# Editing a minibinder against a copper chaperone

The target is a copper chaperone from Eubacteriales.

Target sequence: MESQLILTVNALTEDCAQTIKNALIRINGVENVIINIENKKIYIEYDDEKINEKLIRETIEDEGYEVK

Starting binder sequence: SEEEEREKEIEELLSELKKAQEAQEMMFLFKRILKVMGVSKEEIERIMRKVREEFRKNEKNKKKQRNFVLDLLKSVKEKLRKKQ

Computed backbone of the complex, before any changes:
């Protein structure tokens, strides 16, 4: 089933946005990633039968970014 | 209260939707608002099929895309109010 997640990463910049997007799109079950640098938000659509919010958060944190 | 928190979330998402510059962001936020309003999964799927088709027709016109979903939210909100 498709689920939506909105995460805030205060340190979002153009460079880190690409890094985060690349890391997330590799995850089996992530269907779409939209990043808005102006409001510091990452919008994720994912299949909750394949992955969960914890994995998504951990992926961003493993890249070195704090998620709110 | 839960109702006040839900209404605050909808207003925040609506503010973001009004500022959105990309079709994917508009559709994401619009779908999220429908979920928070309590629209059923089946109805959301039906609505999103209509939204995707309309966005395809107006691929180069972000104003029409945004106005379409904003107007549709007003219609959905009114329909939900009348069921009470």
């Amino acid at each position: 089933m498709e689920s939506q997640l909105i995460l805030t990463v205060n340190a979002l910049t153009e460079d880190c946005a690409q890094t985060i997007k690349n890391a997330l799109i590799r995850i089996n079950g992530v269907e779409n990633v939209i990043i808005n640098i102006e409001n510091k938000k990452i919008y994720i659509e994912y299949d909750d039968e394949k992955i969960n919010e914890k994995l998504i958060r951990e992926t961003i944190e493993d890249e070195g970014y704090e998620v709110k | 209260s839960e109702e006040e928190e839900r209404e605050k979330e909808i207003e925040e998402l609506l503010s973001e939707l009004k500022k959105a510059q990309e079709a994917q962001e508009m559709m994401f936020l619009f779908k999220r608002i429908l979920k928070v309003m309590g629209v059923s999964k089946e109805e959301i799927e039906r609505i999103m099929r209509k939204v995707r088709e309309e966005f395809r027709k107006n691929e180069k016109n972000k104003k029409k895309q945004r106005n379409f979903v904003l107007d549709l939210l007003k219609s959905v909100k009114e329909k939900l109010r009348k069921k009470q």

Every structure and binding outcome here is computed rather than measured.

## E16I

Does E16I improve recognition of the target? Yes, predicted recognition improves over the starting design.

In the binder's first helix, Glu16 packs against target Lys41, forms a salt bridge with it and hydrogen-bonds to target Tyr43. Ile16 keeps only the packing, while binder Glu25 gains contact with target Asn36 and a hydrogen bond to Asn39. The benefit may therefore come from better seating nearby. This mutant becomes the reference, the design on which further edits are made.

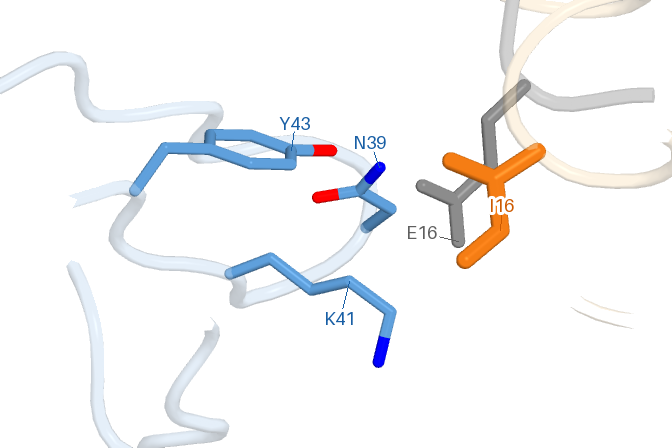
E16I beside target Asn39, Lys41 and Tyr43, with the old side chain gray, the new one orange and target residues blue. These views use one predicted model apiece and draw its polar contacts as dashes; the text follows the consensus of the predictions, so the two can differ.

## E25R

What is the verdict on E25R: tighter, looser or the same? Far looser, by prediction.

From the binder's second helix, Glu25 hydrogen-bonds to target Asn36, Asn39 and Tyr43. With arginine there, no reliable bound arrangement emerges. A carboxylate accepts hydrogen bonds, whereas the longer, positive arginine side chain donates them, so it probably cannot serve the same partners. Glu25 stays.

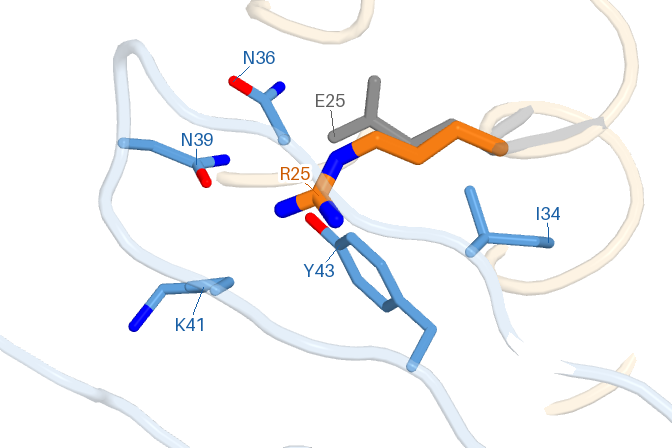
E25R laid onto the earlier design's pose, near target Ile34, Asn36, Asn39, Lys41 and Tyr43.

## K31W

What does K31W do to binding? It severely impairs predicted binding.

Lys31, also in the binder's second helix, forms salt bridges with target Glu2 and Glu45. The mutant cannot be placed on the target with confidence, so its contacts are unknown. A bulky, neutral ring plausibly suits this acidic patch less well than a flexible, positive chain. The edit is dropped.

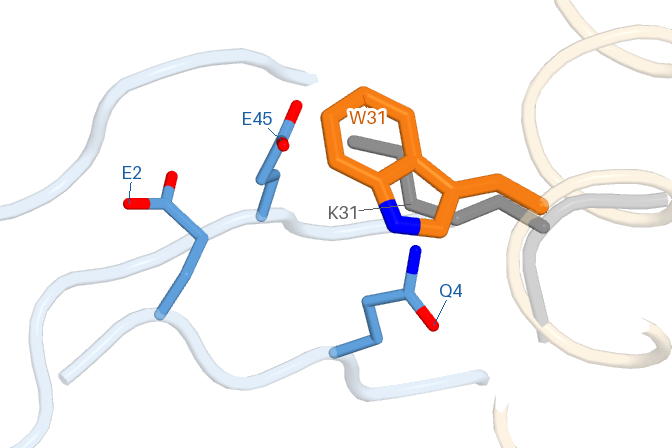
K31W with target Glu2, Gln4 and Glu45.

## K31Y

Does K31Y disrupt association with the target? Yes, modelled association is badly disrupted.

Binder Tyr31 rests against target Gln4 but lacks lysine's salt bridges. Binder Phe28 also loses its backbone hydrogen bond with target Gln4 and its contact with Ile34, suggesting that the new ring unsettles its neighbours. A new hydrogen bond from binder Gln21 to target Glu38 does not compensate, and Lys31 stays.

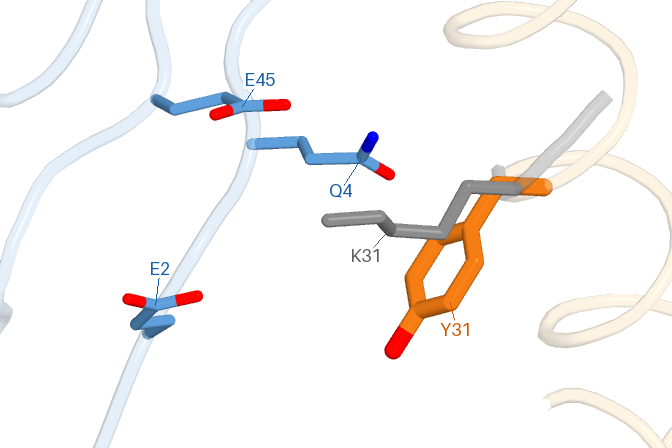
K31Y with target Glu2, Gln4 and Glu45.

## A20S/Q24E

Does A20S/Q24E raise, lower or preserve binding? It raises predicted binding.

Binder position 20 lies in a loop and makes no lasting target contact as either alanine or serine. In the second helix, Glu24 keeps glutamine's packing against target Ile34 and adds a hydrogen bond to Asn32, although binder Ile16 loses its packing against target Lys41. The new bond is a plausible cause, but neither edit is tested alone. Both enter the reference.

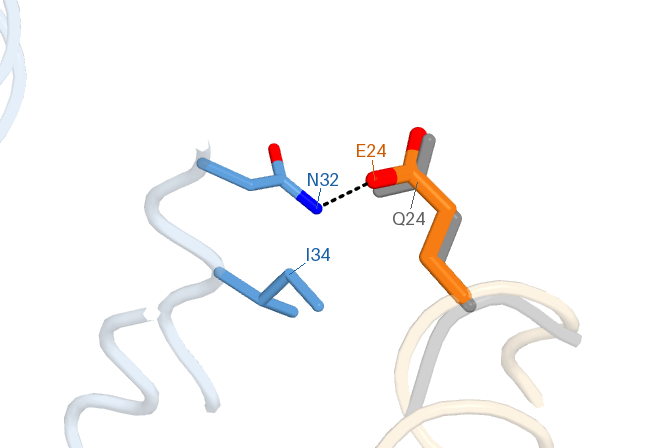
Q24E with target Asn32 and Ile34.

## E24D/F28L

How does E24D/F28L compare with the reference in affinity? It is predicted to fall far short.

In the reference, binder Glu24 reaches target Asn32 and Ile34. Binder Phe28 lies across the target's strands, touching Gln4, Ile6, Ile34, Tyr43, Ile44 and Glu45. The mutant yields no trustworthy complex. Aspartate may be too short and leucine too small to cover the same surface, but the blame cannot be divided. Neither is kept.

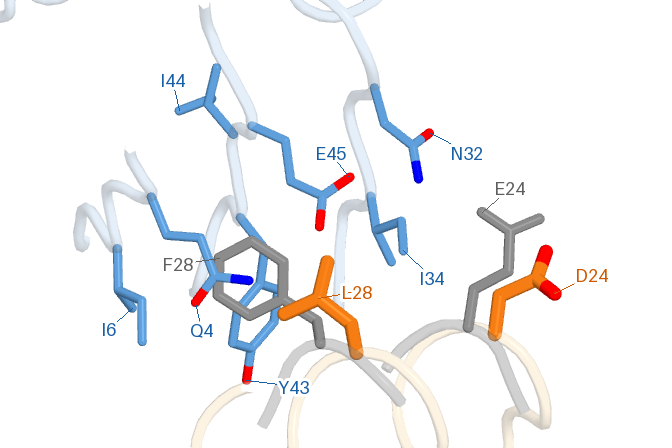
E24D/F28L with target Gln4, Ile6, Asn32, Ile34, Tyr43, Ile44 and Glu45.

## I16Y/F28Y

Does I16Y/F28Y improve recognition? No, predicted recognition worsens greatly.

Binder Ile16 only grazes target Asn39, Lys41 and Tyr43, while binder Phe28 is closely surrounded. With tyrosine at both positions, the binder finds no dependable placement. An added hydroxyl at 28 could be costly to bury, though the larger ring at 16 could also interfere. The reference stands.

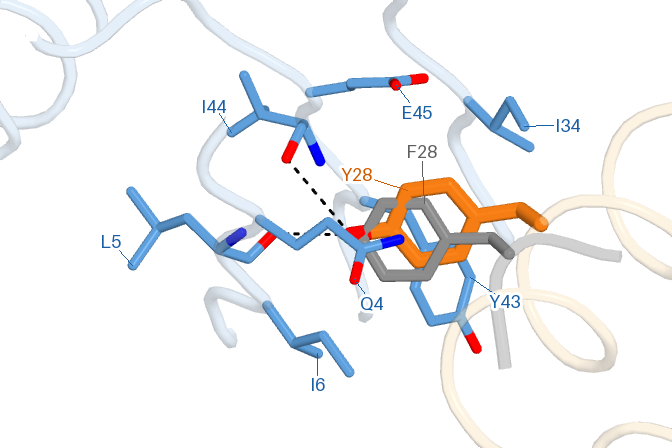
F28Y among target residues including Gln4, Ile6, Ile34 and Tyr43.

## E24I

Is binding tighter, looser or the same with E24I? It is computed to be much looser.

Binder Ile24 still touches target Ile34, but its side chain cannot make glutamate's hydrogen bond to Asn32. Binder Ile16 regains packing against target Lys41 without rescuing the result. Position 24 seems to need polar character despite its hydrophobic neighbour, and Glu24 stays.

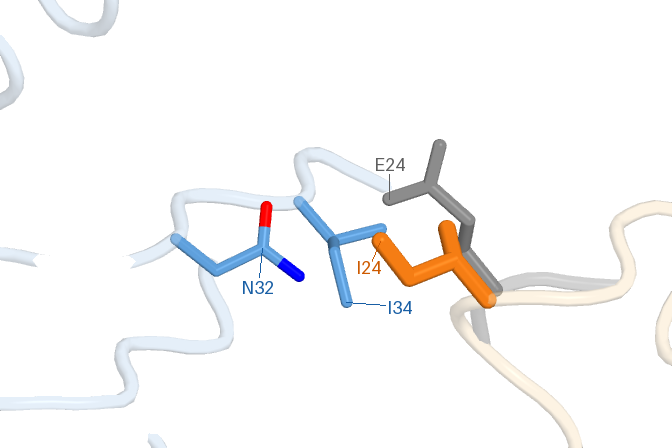
E24I with target Asn32 and Ile34.

## E24K

What effect does E24K have on binding? It impairs predicted binding.

Again the contact with target Ile34 survives, the hydrogen bond to target Asn32 disappears, and binder Ile16 settles against target Lys41. The penalty is smaller than with isoleucine, a difference these contacts do not explain. Being long and charged is apparently not enough to replace glutamate, so the edit is discarded.

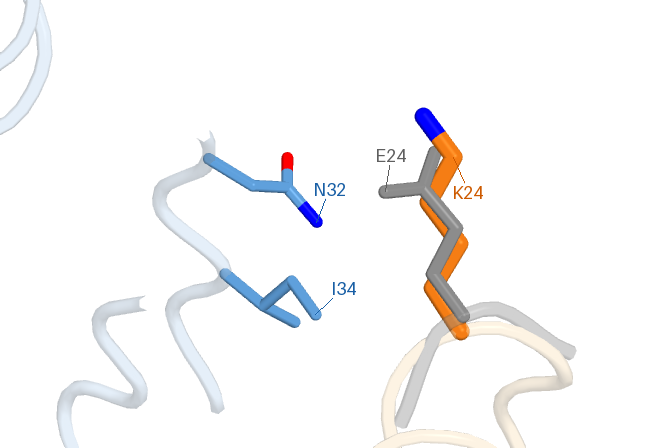
E24K with target Asn32 and Ile34.

## I16F/F28Y

Does I16F/F28Y disrupt association? Yes, the predicted disruption is large.

The edits replace the binder's lightly engaged Ile16 and its extensively packed Phe28, and no convincing bound structure results. Both mutants containing Tyr28 fare badly, which casts suspicion on the hydroxyl. Both also put a ring at 16, however, so the cause remains open. Neither edit is carried forward.

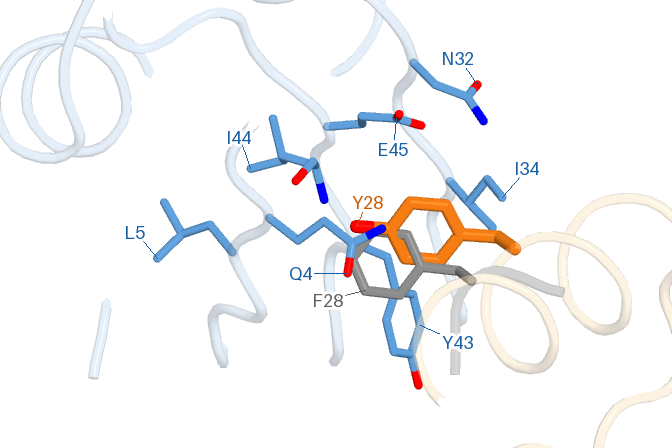
F28Y among target residues including Gln4, Asn32, Ile34 and Tyr43.

## R32Y

Is binding raised, lowered or preserved by R32Y? The prediction is that it is raised.

Arg32, in the binder's second helix, makes a backbone hydrogen bond with target Gln4. Tyr32 retains such a bond and adds packing against target Gln4 and Ile6. Binder Lys35 also gains a hydrogen bond to target Gln4, while binder Lys31 loses its salt bridge to target Glu45. Fuller coverage of this strand probably outweighs that loss. Tyr32 joins the reference.

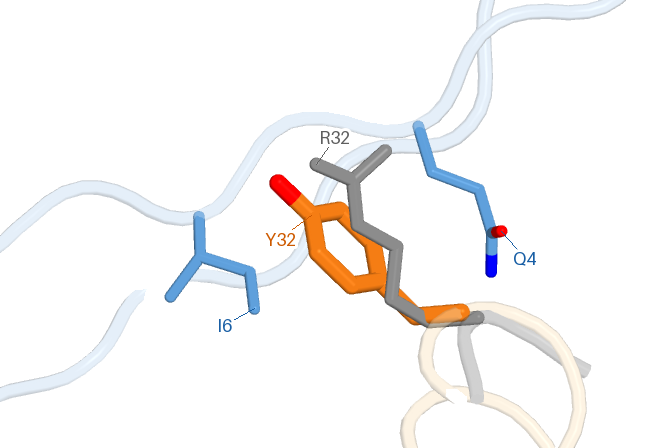
R32Y with target Gln4 and Ile6.

## K31R

How does the affinity of K31R compare with that of the reference? The two match closely in the prediction.

Binder Arg31 keeps the contact with target Gln4 but loses the salt bridge to Glu2, and binder Lys35 loses its hydrogen bond to target Gln4. In exchange, binder Glu12 forms a salt bridge with target Lys41, and binder Leu13 and Ile16 meet target Ile6 and Asn39, respectively. These shifts may cancel, and the retained positive charge may matter more than any particular salt bridge. The reference keeps Lys31.

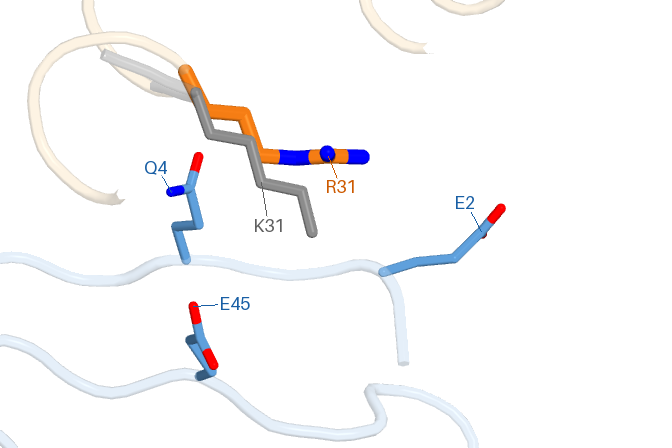
K31R with target Glu2, Gln4 and Glu45.

## E24P/K31L

Does E24P/K31L give better recognition of the target? No, modelled recognition worsens.

Binder Pro24 and Leu31 still touch target Ile34 and Gln4, respectively, but the hydrogen bond to target Asn32 and the salt bridge to target Glu2 are gone. Binder Tyr32 also loses its backbone hydrogen bond with target Gln4. The missing polar contacts could explain the decline, and proline may strain the helix, but neither edit is isolated. Both are set aside.

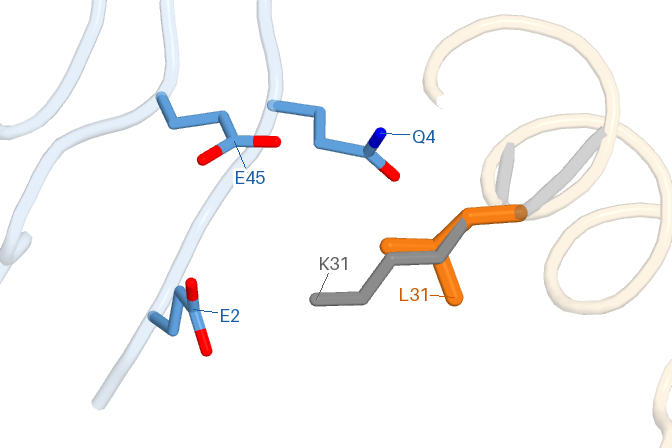
K31L with target Glu2, Gln4 and Glu45.

## Y32L

What is the verdict on Y32L: tighter, looser or unchanged? Looser, as computed.

Binder Leu32 touches target Gln4 and Ile6 as tyrosine does, but lacks the backbone hydrogen bond. Binder Glu24 and Phe28 also lose their hydrogen bonds with target Asn32 and Gln4, respectively. Gains elsewhere fall short: binder Ile16 meets target Lys41, binder Lys31 pairs with target Glu45, and binder Lys35 bonds to the backbone of target Glu2. Packing alone at 32 seems insufficient, so Tyr32 stays.

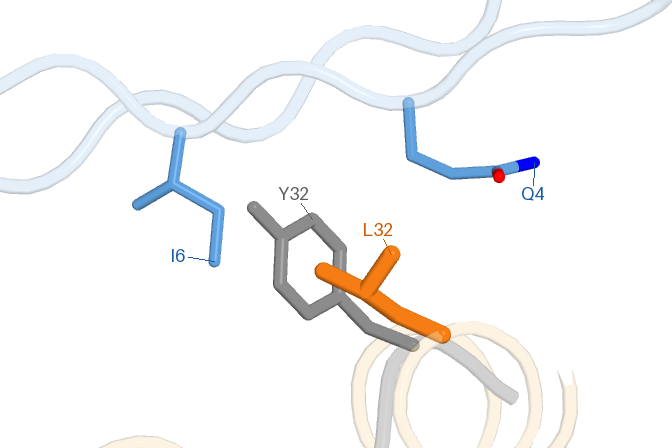
Y32L with target Gln4 and Ile6.

## F28D

What does F28D do to binding? It greatly impairs predicted binding.

The ring of binder Phe28 covers a largely hydrophobic patch that includes target Ile6, Ile34 and Tyr43. With aspartate, no credible complex is found. A small, charged side chain probably leaves the patch uncovered and is costly to remove from water. This single edit shows that position 28 matters in itself, and Phe28 is retained.

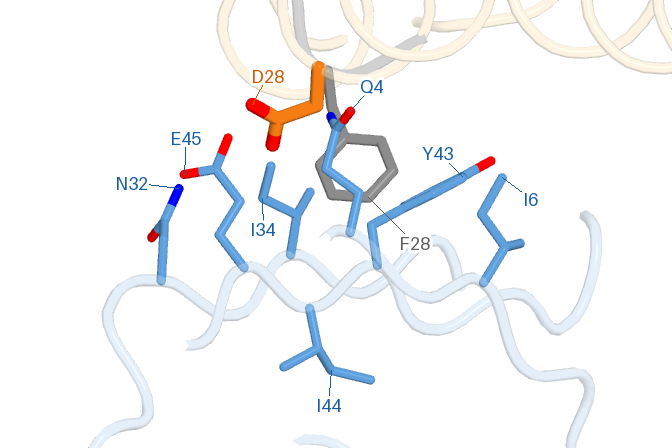
F28D laid onto the earlier design's pose, near target residues including Gln4, Ile6, Ile34 and Tyr43.

## K74E

Does K74E disrupt association with the target? No, predicted association is essentially unaffected.

Position 74 sits in the binder's fourth helix, where neither lysine nor glutamate makes a persistent target contact. That probably explains why reversing the charge matters so little. The reference keeps Lys74.

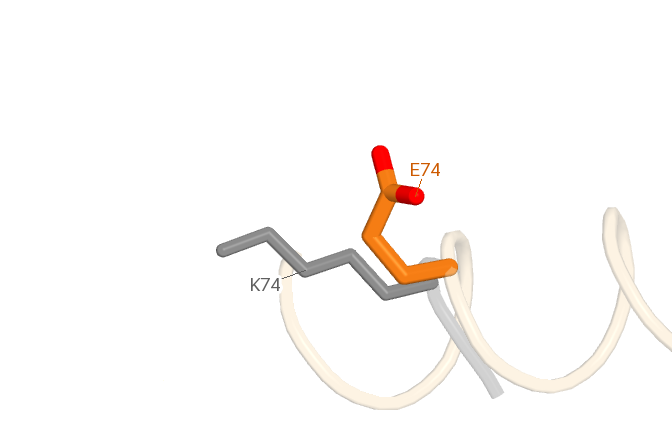
K74E, with no target residue close enough to be drawn.

## E16I/A20S/Q24E/R32Y

The best design overall carries E16I/A20S/Q24E/R32Y. It is predicted to bind far better than the starting design, and its interface is modelled with confidence.

Final binder sequence: SEEEEREKEIEELLSILKKSQEAEEMMFLFKYILKVMGVSKEEIERIMRKVREEFRKNEKNKKKQRNFVLDLLKSVKEKLRKKQ

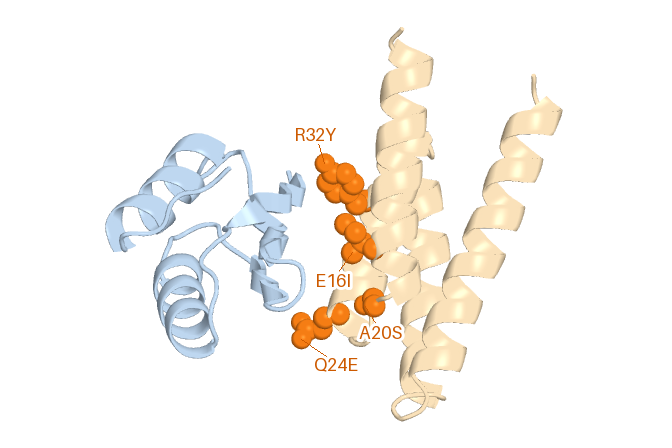
The whole final complex, with the target pale blue, the binder pale orange and the side chains of E16I/A20S/Q24E/R32Y as orange spheres.

## What does this target want from a binder?

The predictions favor a helix laid across the target's strands, with binder Phe28 on the patch around target Ile6, Ile34 and Tyr43, and binder Leu29 also against that tyrosine. On one side they favor glutamates: binder Glu24 for target Asn32, and binder Glu25 for target Asn36, Asn39 and Tyr43. On the other they favor lysine or arginine at binder position 31, near target Glu2, and tyrosine at 32, which combines packing with hydrogen bonding at target Gln4, supported by binder Lys35. At the margin, isoleucine does better than glutamate at binder position 16.

The predictions disfavor aspartate at binder position 28, arginine at 25, isoleucine or lysine at 24, large aromatic rings at 31 and leucine at 32. Leucine or tyrosine at 28, aspartate or proline at 24, leucine at 31 and rings at 16 also call for caution, although they appear only in paired edits and their separate effects are unknown.